# Side-chain swaps in a minibinder against a DUF952 protein

The target was a bacterial protein containing a DUF952 domain, and the sequence used may represent just one domain of it.

Target sequence: MSDRIIYHITSAQEWDLAQSQGEYEPRQFAAEGFIHCSHAHQLEAVMKRFFQGQTDLVVLEINSAALKCDVIEENLEGGAELYPHIYGKLPLDAVIDCKYF

The binder was a helical miniprotein of 81 residues.

Starting design: QSLEELEALMRAQDAEGARRWLVSQPDIQDADDVTDALVEVFPGVAPSARSADELRARRRMFTRVFYLAVEVLAERRAQQQ

Modelled complex:
């Protein structure tokens, strides 16, 4: 199993709720069926393209080797790059760090 | 315009048309608004999908339109600053 660090951008509100509930299931996951993630080198561009102008963001650092569900490198948004998508809820112990913005 | 128009654009796989419709609505201001509209007419996790391929196609269409619309909304926020 590959030991790979991936990143997920969410809101402080969603992350605070997850910590109080013991699991992270953002509304976007309920709508799409997966959690969007980025590799380290992709993060700046994703922040600029889709999150520019938003406050109270949190970037979660995730150990994908701790996940029991599928993590699939795919292109669903129609761009030129593949992104890691987590096909399951995110257990909190897979989150190894977080950074508030 | 009505959600029936959005539904027709999504079913026709007209991603750019759906994006234009979404970002033209005065009450669609952020990513949550985009998600609410899409879930209403074209959920990505549709129980009515008859095969894994059909489900994957719906998810791709949902996600593509979502990010196309959200990118426009983010650009607008940046330009207002």
């Amino acid at each position: 199993m590959s030991d790979r660090i991936i990143y997920h951008i969410t809101s402080a509100q969603e992350w605070d709720l997850a910590q109080s509930q013991g699991e992270y299931e953002p509304r976007q996951f309920a709508a799409e069926g997966f959690i969007h993630c980025s590799h380290a080198h992709q993060l700046e561009a994703v922040m600029k393209r889709f999150f520019q102008g938003q406050t109270d963001l949190v970037v979660l650092e995730i150990n994908s080797a701790a996940l029991k569900c599928d993590v699939i490198e795919e292109n669903l948004e129609g761009g030129a790059e593949l992104y890691p998508h987590i096909y399951g809820k995110l257990p909190l112990d897979a989150v190894i760090d977080c950074k508030y913005f | 315009q009505s959600l029936e128009e959005l539904e027709a654009l999504m079913r026709a796989q007209d991603a750019e048309g759906a994006r234009r419709w979404l970002v033209s609505q005065p009450d669609i201001q952020d990513a949550d608004d985009v998600t609410d509209a899409l879930v209403e007419v074209f959920p990505g996790v549709a129980p009515s999908a008859r095969s894994a391929d059909e489900l994957r196609a719906r998810r791709r269409m949902f996600t593509r339109v979502f990010y196309l619309a959200v990118e426009v909304l983010a650009e607008r926020r940046a330009q207002q600053q």

The site on the target included two helical stretches, Arg27 to Glu32 and Lys48 to Phe51, along with loop residues such as Phe34, His36, Gln52, Leu76 and Glu77. It thus mixed charged groups with aromatic rings. In the starting model, the binder's third helix lay against the first stretch, while its fourth helix reached across both stretches and the loops.

All structures and changes in binding described here were computed, not measured. A script chose the swaps and made each mutant from the working design, meaning the best design up to that point.

## E16D

When E16D was applied, binding was predicted to weaken. Binder Glu16 sat in helix 2 and had no lasting contact with the target, nor did the aspartate that replaced it. Aspartate keeps the charge but is less comfortable in a helix, so the fold may have paid a price. The contacts themselves offered no explanation, and the swap was dropped.

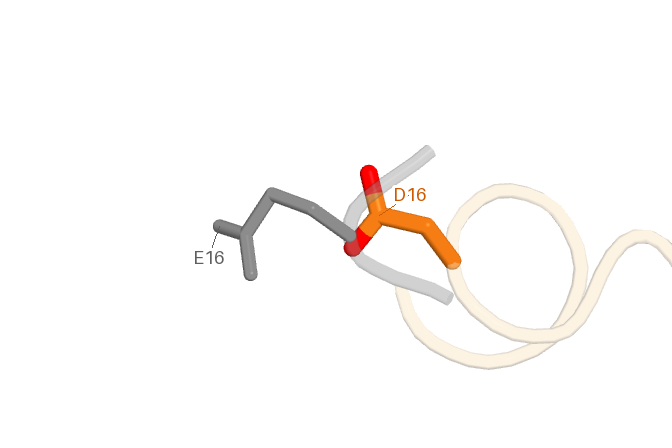
E16D, with the old side chain in gray and the new in orange; target residues, blue in these close-ups, are too distant to appear here. Each close-up shows one of several predicted models, with close polar atoms joined by dashes; the description keeps to bonds found in a majority of the models.

## R64L/F66K

R64L/F66K sent predicted binding far below that of the working design. In binder helix 4, Arg64 had only grazed the target loop from Leu76 to Gly78, while Phe66 had rested against target Gln28. The mutant could not be placed reliably on the target, so its contacts were unknown. Putting a charged lysine where a ring had fitted may have been costly, but the two swaps could not be judged separately. Neither was kept.

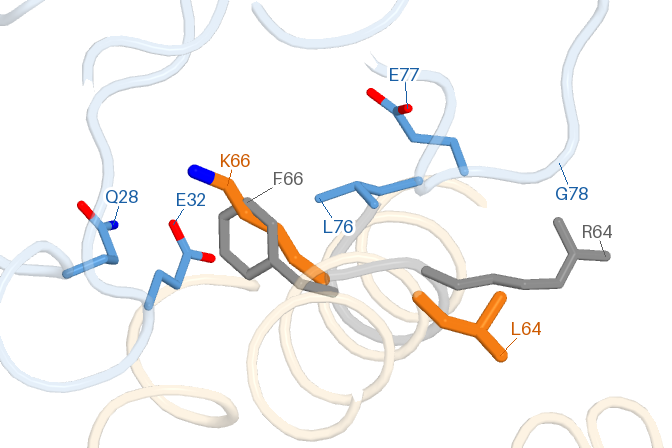
R64L/F66K, shown with target Gln28, Glu32, Leu76, Glu77 and Gly78.

## W21V/D32N

The computed verdict on W21V/D32N was strongly destabilizing for binding. Binder Asp32, in helix 3, had formed a salt bridge with target Arg27. Asparagine, similar in shape but neutral, still lay against the arginine without that charge pairing. Binder position 21, in helix 2, made no persistent target contact before or after, although shrinking a tryptophan to valine could have disturbed the fold. Either swap might have done the damage, and both were discarded.

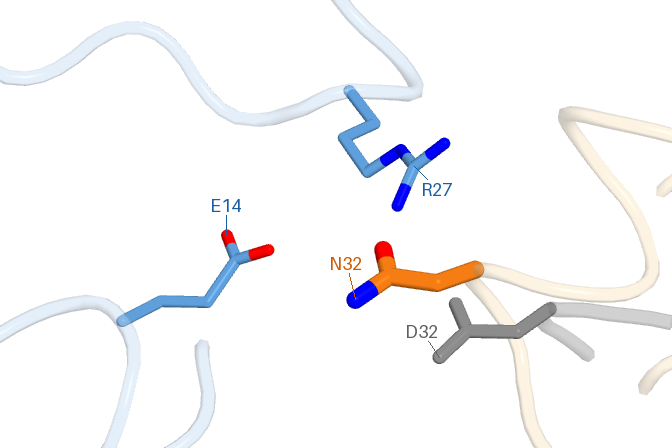
The D32N swap beside target Glu14 and Arg27.

## F66Y

Under F66Y, the interface was predicted to become weaker. Tyrosine at binder position 66 leaned on target Gln28 just as phenylalanine had, so the contacts did not reveal the cause. One possibility is that the added hydroxyl gave up some contact with water without gaining a hydrogen bond in return. The working design kept Phe66.

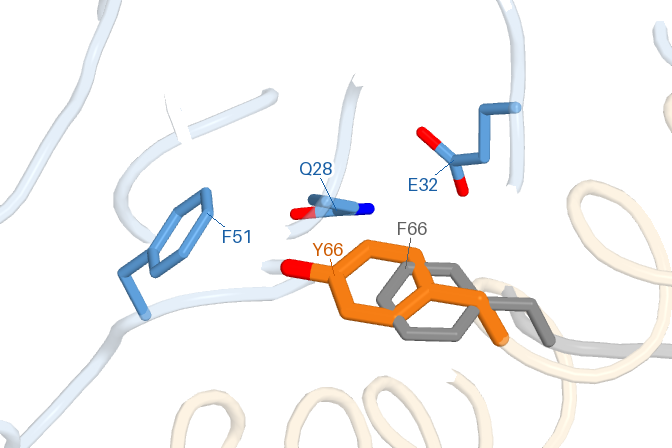
F66Y among target Gln28, Glu32 and Phe51.

## R59F/R60V

With R59F/R60V in place, the hold on the target was expected to weaken greatly. Both arginines belonged to binder helix 4. Arg59 had donated a hydrogen bond to the backbone of target Glu32 and touched target Phe34 and Tyr87, while Arg60 had lain along target Leu76. No trustworthy arrangement of the complex emerged for the mutant. Arginine offers a long, flexible stem and a hydrogen-bonding tip, and losing these at one or both positions probably loosened this end of the helix. The arginines stayed.

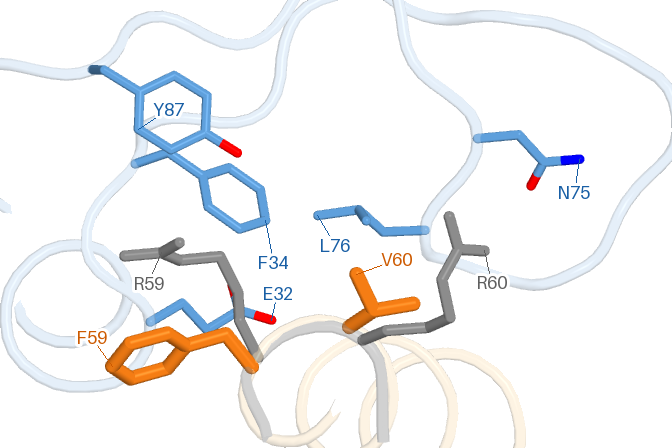
R59F/R60V laid onto the earlier design's pose, with target Glu32, Phe34, Asn75, Leu76 and Tyr87.

## F66Y/Y67L

F66Y/Y67L raised predicted binding above that of the working design. Binder Tyr67, in the middle of helix 4, had nestled among target His36, Phe50 and Glu77 and made a hydrogen bond to the histidine. Leucine gave up that bond but kept all three neighbors. At binder position 66, the ring remained against target Gln28.

Because F66Y alone had been unfavorable, the gain pointed to Y67L, either by itself or through its pairing with Tyr66. A compact hydrophobic side chain may have fitted this partly aromatic patch well enough to outweigh the hydrogen bond, which is often worth little when water can supply a substitute. Both swaps entered the working design.

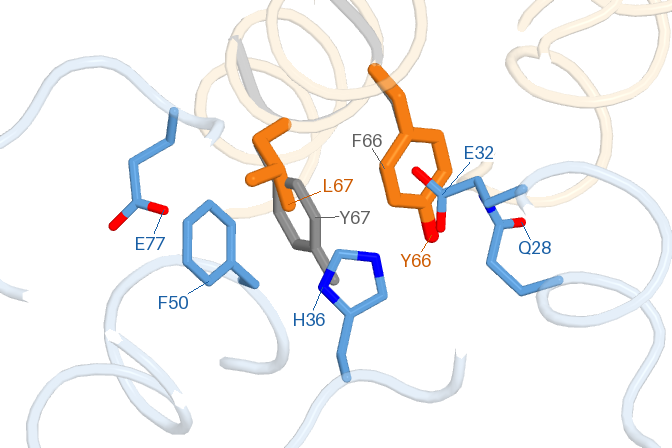
F66Y/Y67L with target Gln28, Glu32, His36, Phe50 and Glu77.

## D32R/V70I

The D32R/V70I mutant was computed to be highly destabilizing for the complex. Arginine at binder position 32 replaced the salt bridge to target Arg27 with two positive charges close together. The hydrogen bond from binder Arg59 to the backbone of target Glu32 also disappeared. In helix 4, isoleucine at position 70 met target Phe50 as valine had. Repulsion seemed the likelier cause, although neither swap was tested alone, and the pair was rejected.

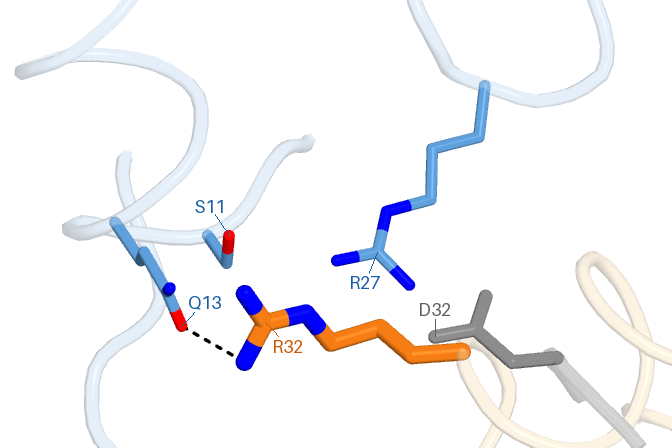
The D32R swap near target Ser11, Gln13 and Arg27.

## V23R

Under V23R, the modelled interface became far weaker. Neither valine nor arginine at this position in binder helix 2 held a steady contact with the target, so the contacts left the loss unexplained. A long, charged side chain may have upset the way the binder's own helices fitted together. Val23 was retained.

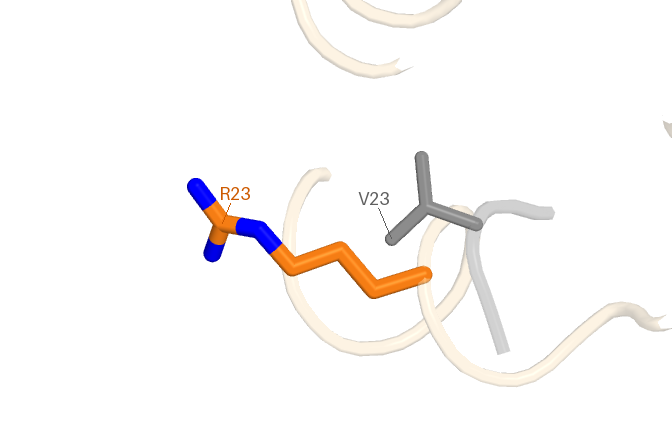
V23R, with no target residue near enough to be drawn.

## D32A/A74M

When D32A/A74M was introduced, predicted binding fell sharply, and the mutant found no dependable position on the target. Alanine at binder position 32 could not supply the former salt bridge to target Arg27. Binder Ala74, in helix 4, had sat against target Phe50, where methionine may have been too bulky. Lost attraction, crowding or both could have been responsible, and neither swap went forward.

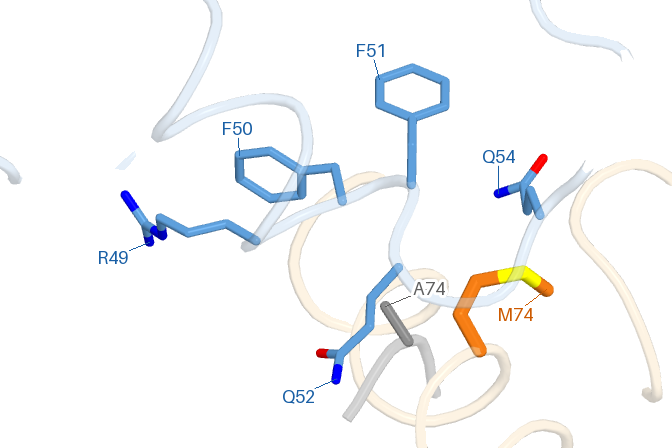
The A74M swap with target Arg49, Phe50, Phe51, Gln52 and Gln54.

## D36E/R60G

D36E/R60G left predicted binding far lower than in the working design. Binder Asp36, in helix 3, had made a second salt bridge to target Arg27, whereas the longer glutamate only brushed it. Glycine at binder position 60 lost the contact with target Leu76 and may also have made helix 4 floppier.

The effects spread further. Binder Thr35 and Phe42 gained contacts with target Arg27 and Ala31, respectively, while binder Asp32 and Arg77 lost their close fit against target Arg27 and Gln54. The new contacts evidently did not compensate, and the mutant was set aside.

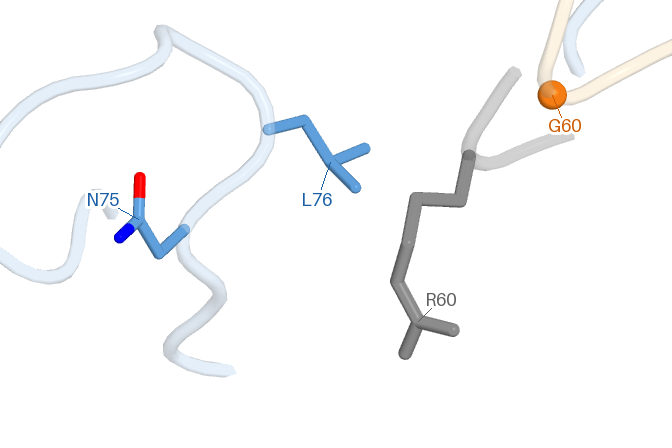
The R60G swap beside target Asn75 and Leu76.

## L67S

For L67S, the predicted verdict was a large loss of binding. Binder Leu67 had occupied the space between target His36, Phe50 and Glu77, and with serine there the binder could not be docked convincingly. Serine is small and polar, so it probably left that surface uncovered. Taken with the earlier tyrosine, this suggested that the position needed nonpolar bulk of a suitable size, and that simply getting smaller was no advantage. Leucine stayed.

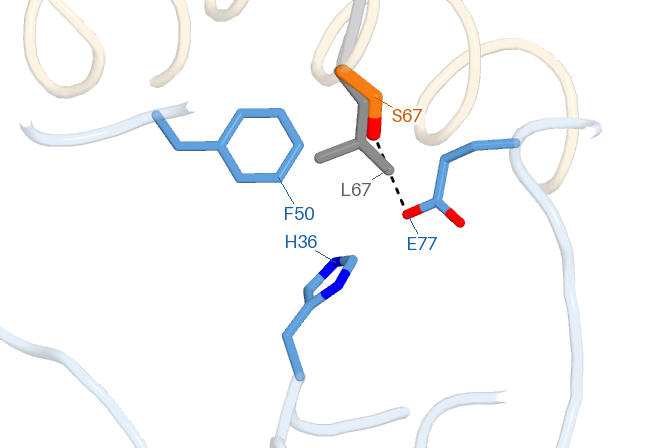
L67S facing target His36, Phe50 and Glu77.

## A74G

Under A74G, the interface was expected to become much weaker, and the binding geometry was uncertain. The swap removed only the methyl group with which binder Ala74 had met target Phe50. Alanine also favors a helix far more than glycine does, so this small deletion may have cost both a hydrophobic contact and some rigidity. It was not adopted.

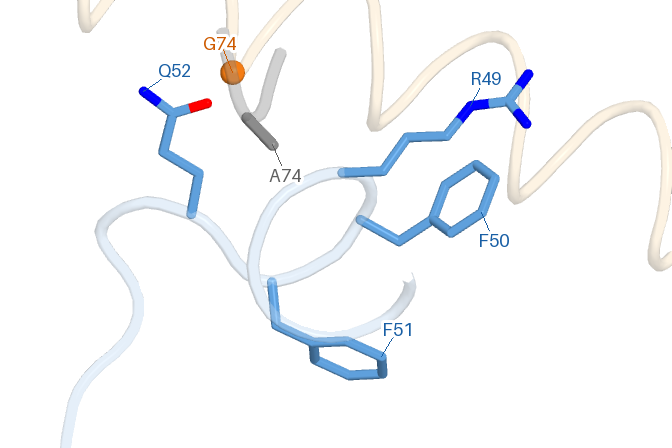
A74G next to target Arg49, Phe50, Phe51 and Gln52.

## A74Q/R77M

Once A74Q/R77M was applied, computed binding weakened severely, with no reliable complex to inspect. Binder Arg77, late in helix 4, had hydrogen-bonded to the backbone of target Gln52 and stretched along Gly53 and Gln54 in the same loop. A methionine side chain cannot donate that bond. Glutamine at binder position 74 meanwhile put a larger, polar group where a methyl had met target Phe50. The share of each was unclear, and both were dropped.

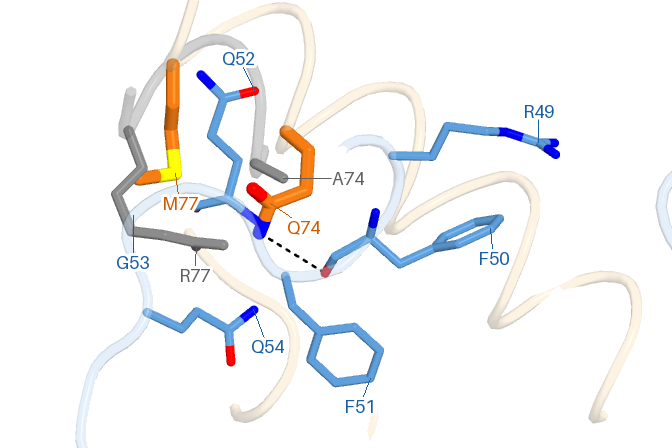
A74Q/R77M along the target segment from Arg49 to Gln54.

## F62M/R77K

F62M/R77K brought predicted binding steeply down from the working design, and the mutant's placement was again unresolved. Binder Phe62, in helix 4, had pressed against target Glu32 with a flat ring that methionine lacks. Lysine at binder position 77 kept the positive charge but may not have reproduced arginine's bond to the backbone of target Gln52. Although both swaps looked mild, together they were poorly tolerated, and neither was kept.

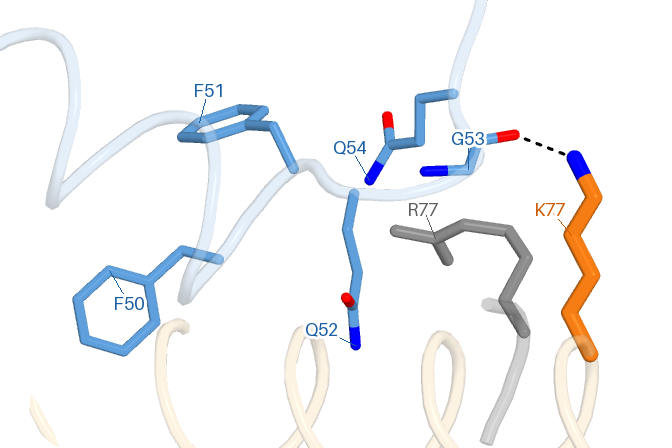
The R77K swap with target Phe50, Phe51, Gln52, Gly53 and Gln54.

## V70M

The computed verdict on V70M was stabilizing for binding. Binder Val70 had reached only target Phe50, whereas methionine touched both Phe50 and Phe51. Its longer, flexible, sulfur-containing side chain suits aromatic rings, which plausibly accounted for the gain.

The interface also adjusted elsewhere. Binder Asp30 met target Gln54, and binder Ala31 gained a contact with target Phe51 and a backbone hydrogen bond to target Gln54. In exchange, binder Asp32 lost its close fit against target Arg27 while keeping the salt bridge, binder Arg59 lost its bond to the backbone of target Glu32, and binder Thr63 parted from target Phe34. V70M joined the working design.

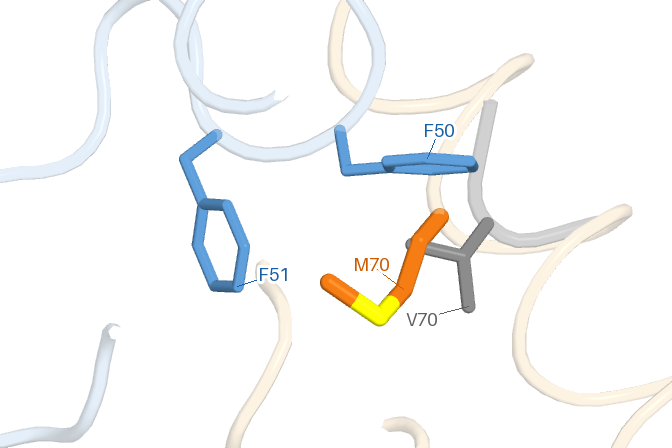
V70M beside target Phe50 and Phe51.

## D36E/F62W

Under D36E/F62W, the interface was predicted to become far weaker. Locally little changed: binder Glu36 preserved the salt bridge to target Arg27, and binder Trp62 touched target Gln28, Ala31 and Glu32 as phenylalanine had. However, binder Asp32 lost its own salt bridge to target Arg27, and binder Val39 and Arg59 lost contacts with target Gln28 and Glu32, respectively. One or both larger side chains may have nudged their neighbors out of place. The mutant was not carried forward.

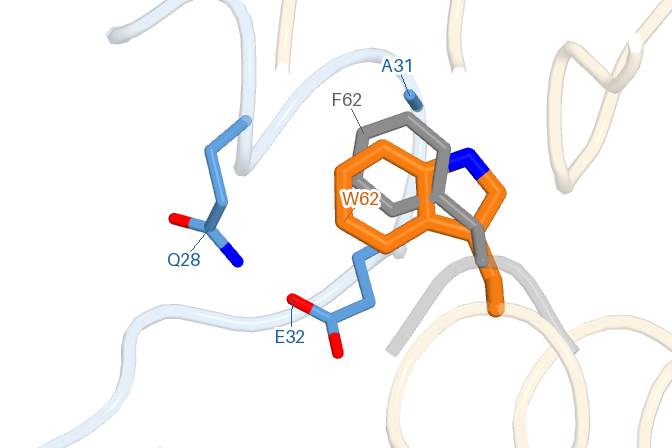
The F62W swap with target Gln28, Ala31 and Glu32.

## The resulting design

The best design overall carried F66Y/Y67L/V70M, all in helix 4. It was predicted to bind far better than the starting design, and its interface was modelled with confidence.

Final design: QSLEELEALMRAQDAEGARRWLVSQPDIQDADDVTDALVEVFPGVAPSARSADELRARRRMFTRVYLLAMEVLAERRAQQQ

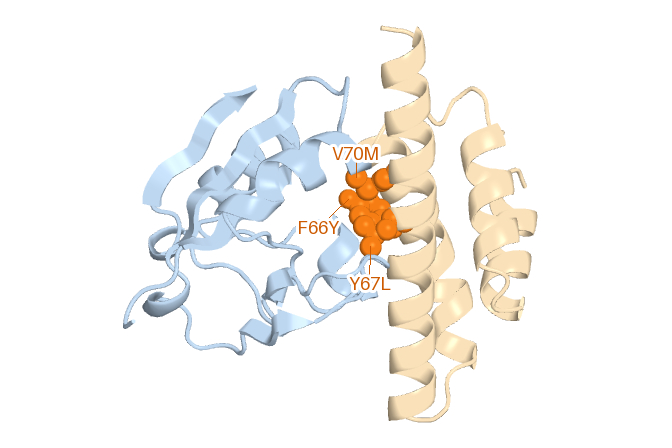
The whole final complex, with the target in pale blue, the binder in pale orange and the side chains that differ from the start as orange spheres.

## What this target wants from a binder

The predictions favored well-fitted hydrophobic side chains around target Phe50. On the binder, this meant leucine at position 67 rather than tyrosine or serine, methionine at 70 to reach target Phe51 as well, and alanine at 74. Glycine at 74 fared badly, as did larger residues, though those were tried only alongside other swaps. Both improved designs had rings at binder positions 62 and 66, facing the target helix around Gln28 and Glu32, but tyrosine at 66 showed no benefit of its own.

Around this center, the predictions favored keeping the polar contacts: binder Asp32 and Asp36 paired with target Arg27, and binder Arg59 and Arg77 bonded to the target backbone. That evidence came from double swaps and was therefore less specific. The final model also had salt bridges from binder Arg60 and Glu71 to target Glu74 and Arg49, and hydrogen bonds from binder Thr35 and Thr63 to target Gln28 and Glu32, none of them probed individually.

The predictions disfavored mutants that removed or reversed a negative charge facing target Arg27, lengthened binder Asp36, replaced the interface arginines or put glycine into helix 4. They also disfavored the swaps tried in helix 2, suggesting that residues away from the target deserved care too, perhaps because they held the binding helices in place.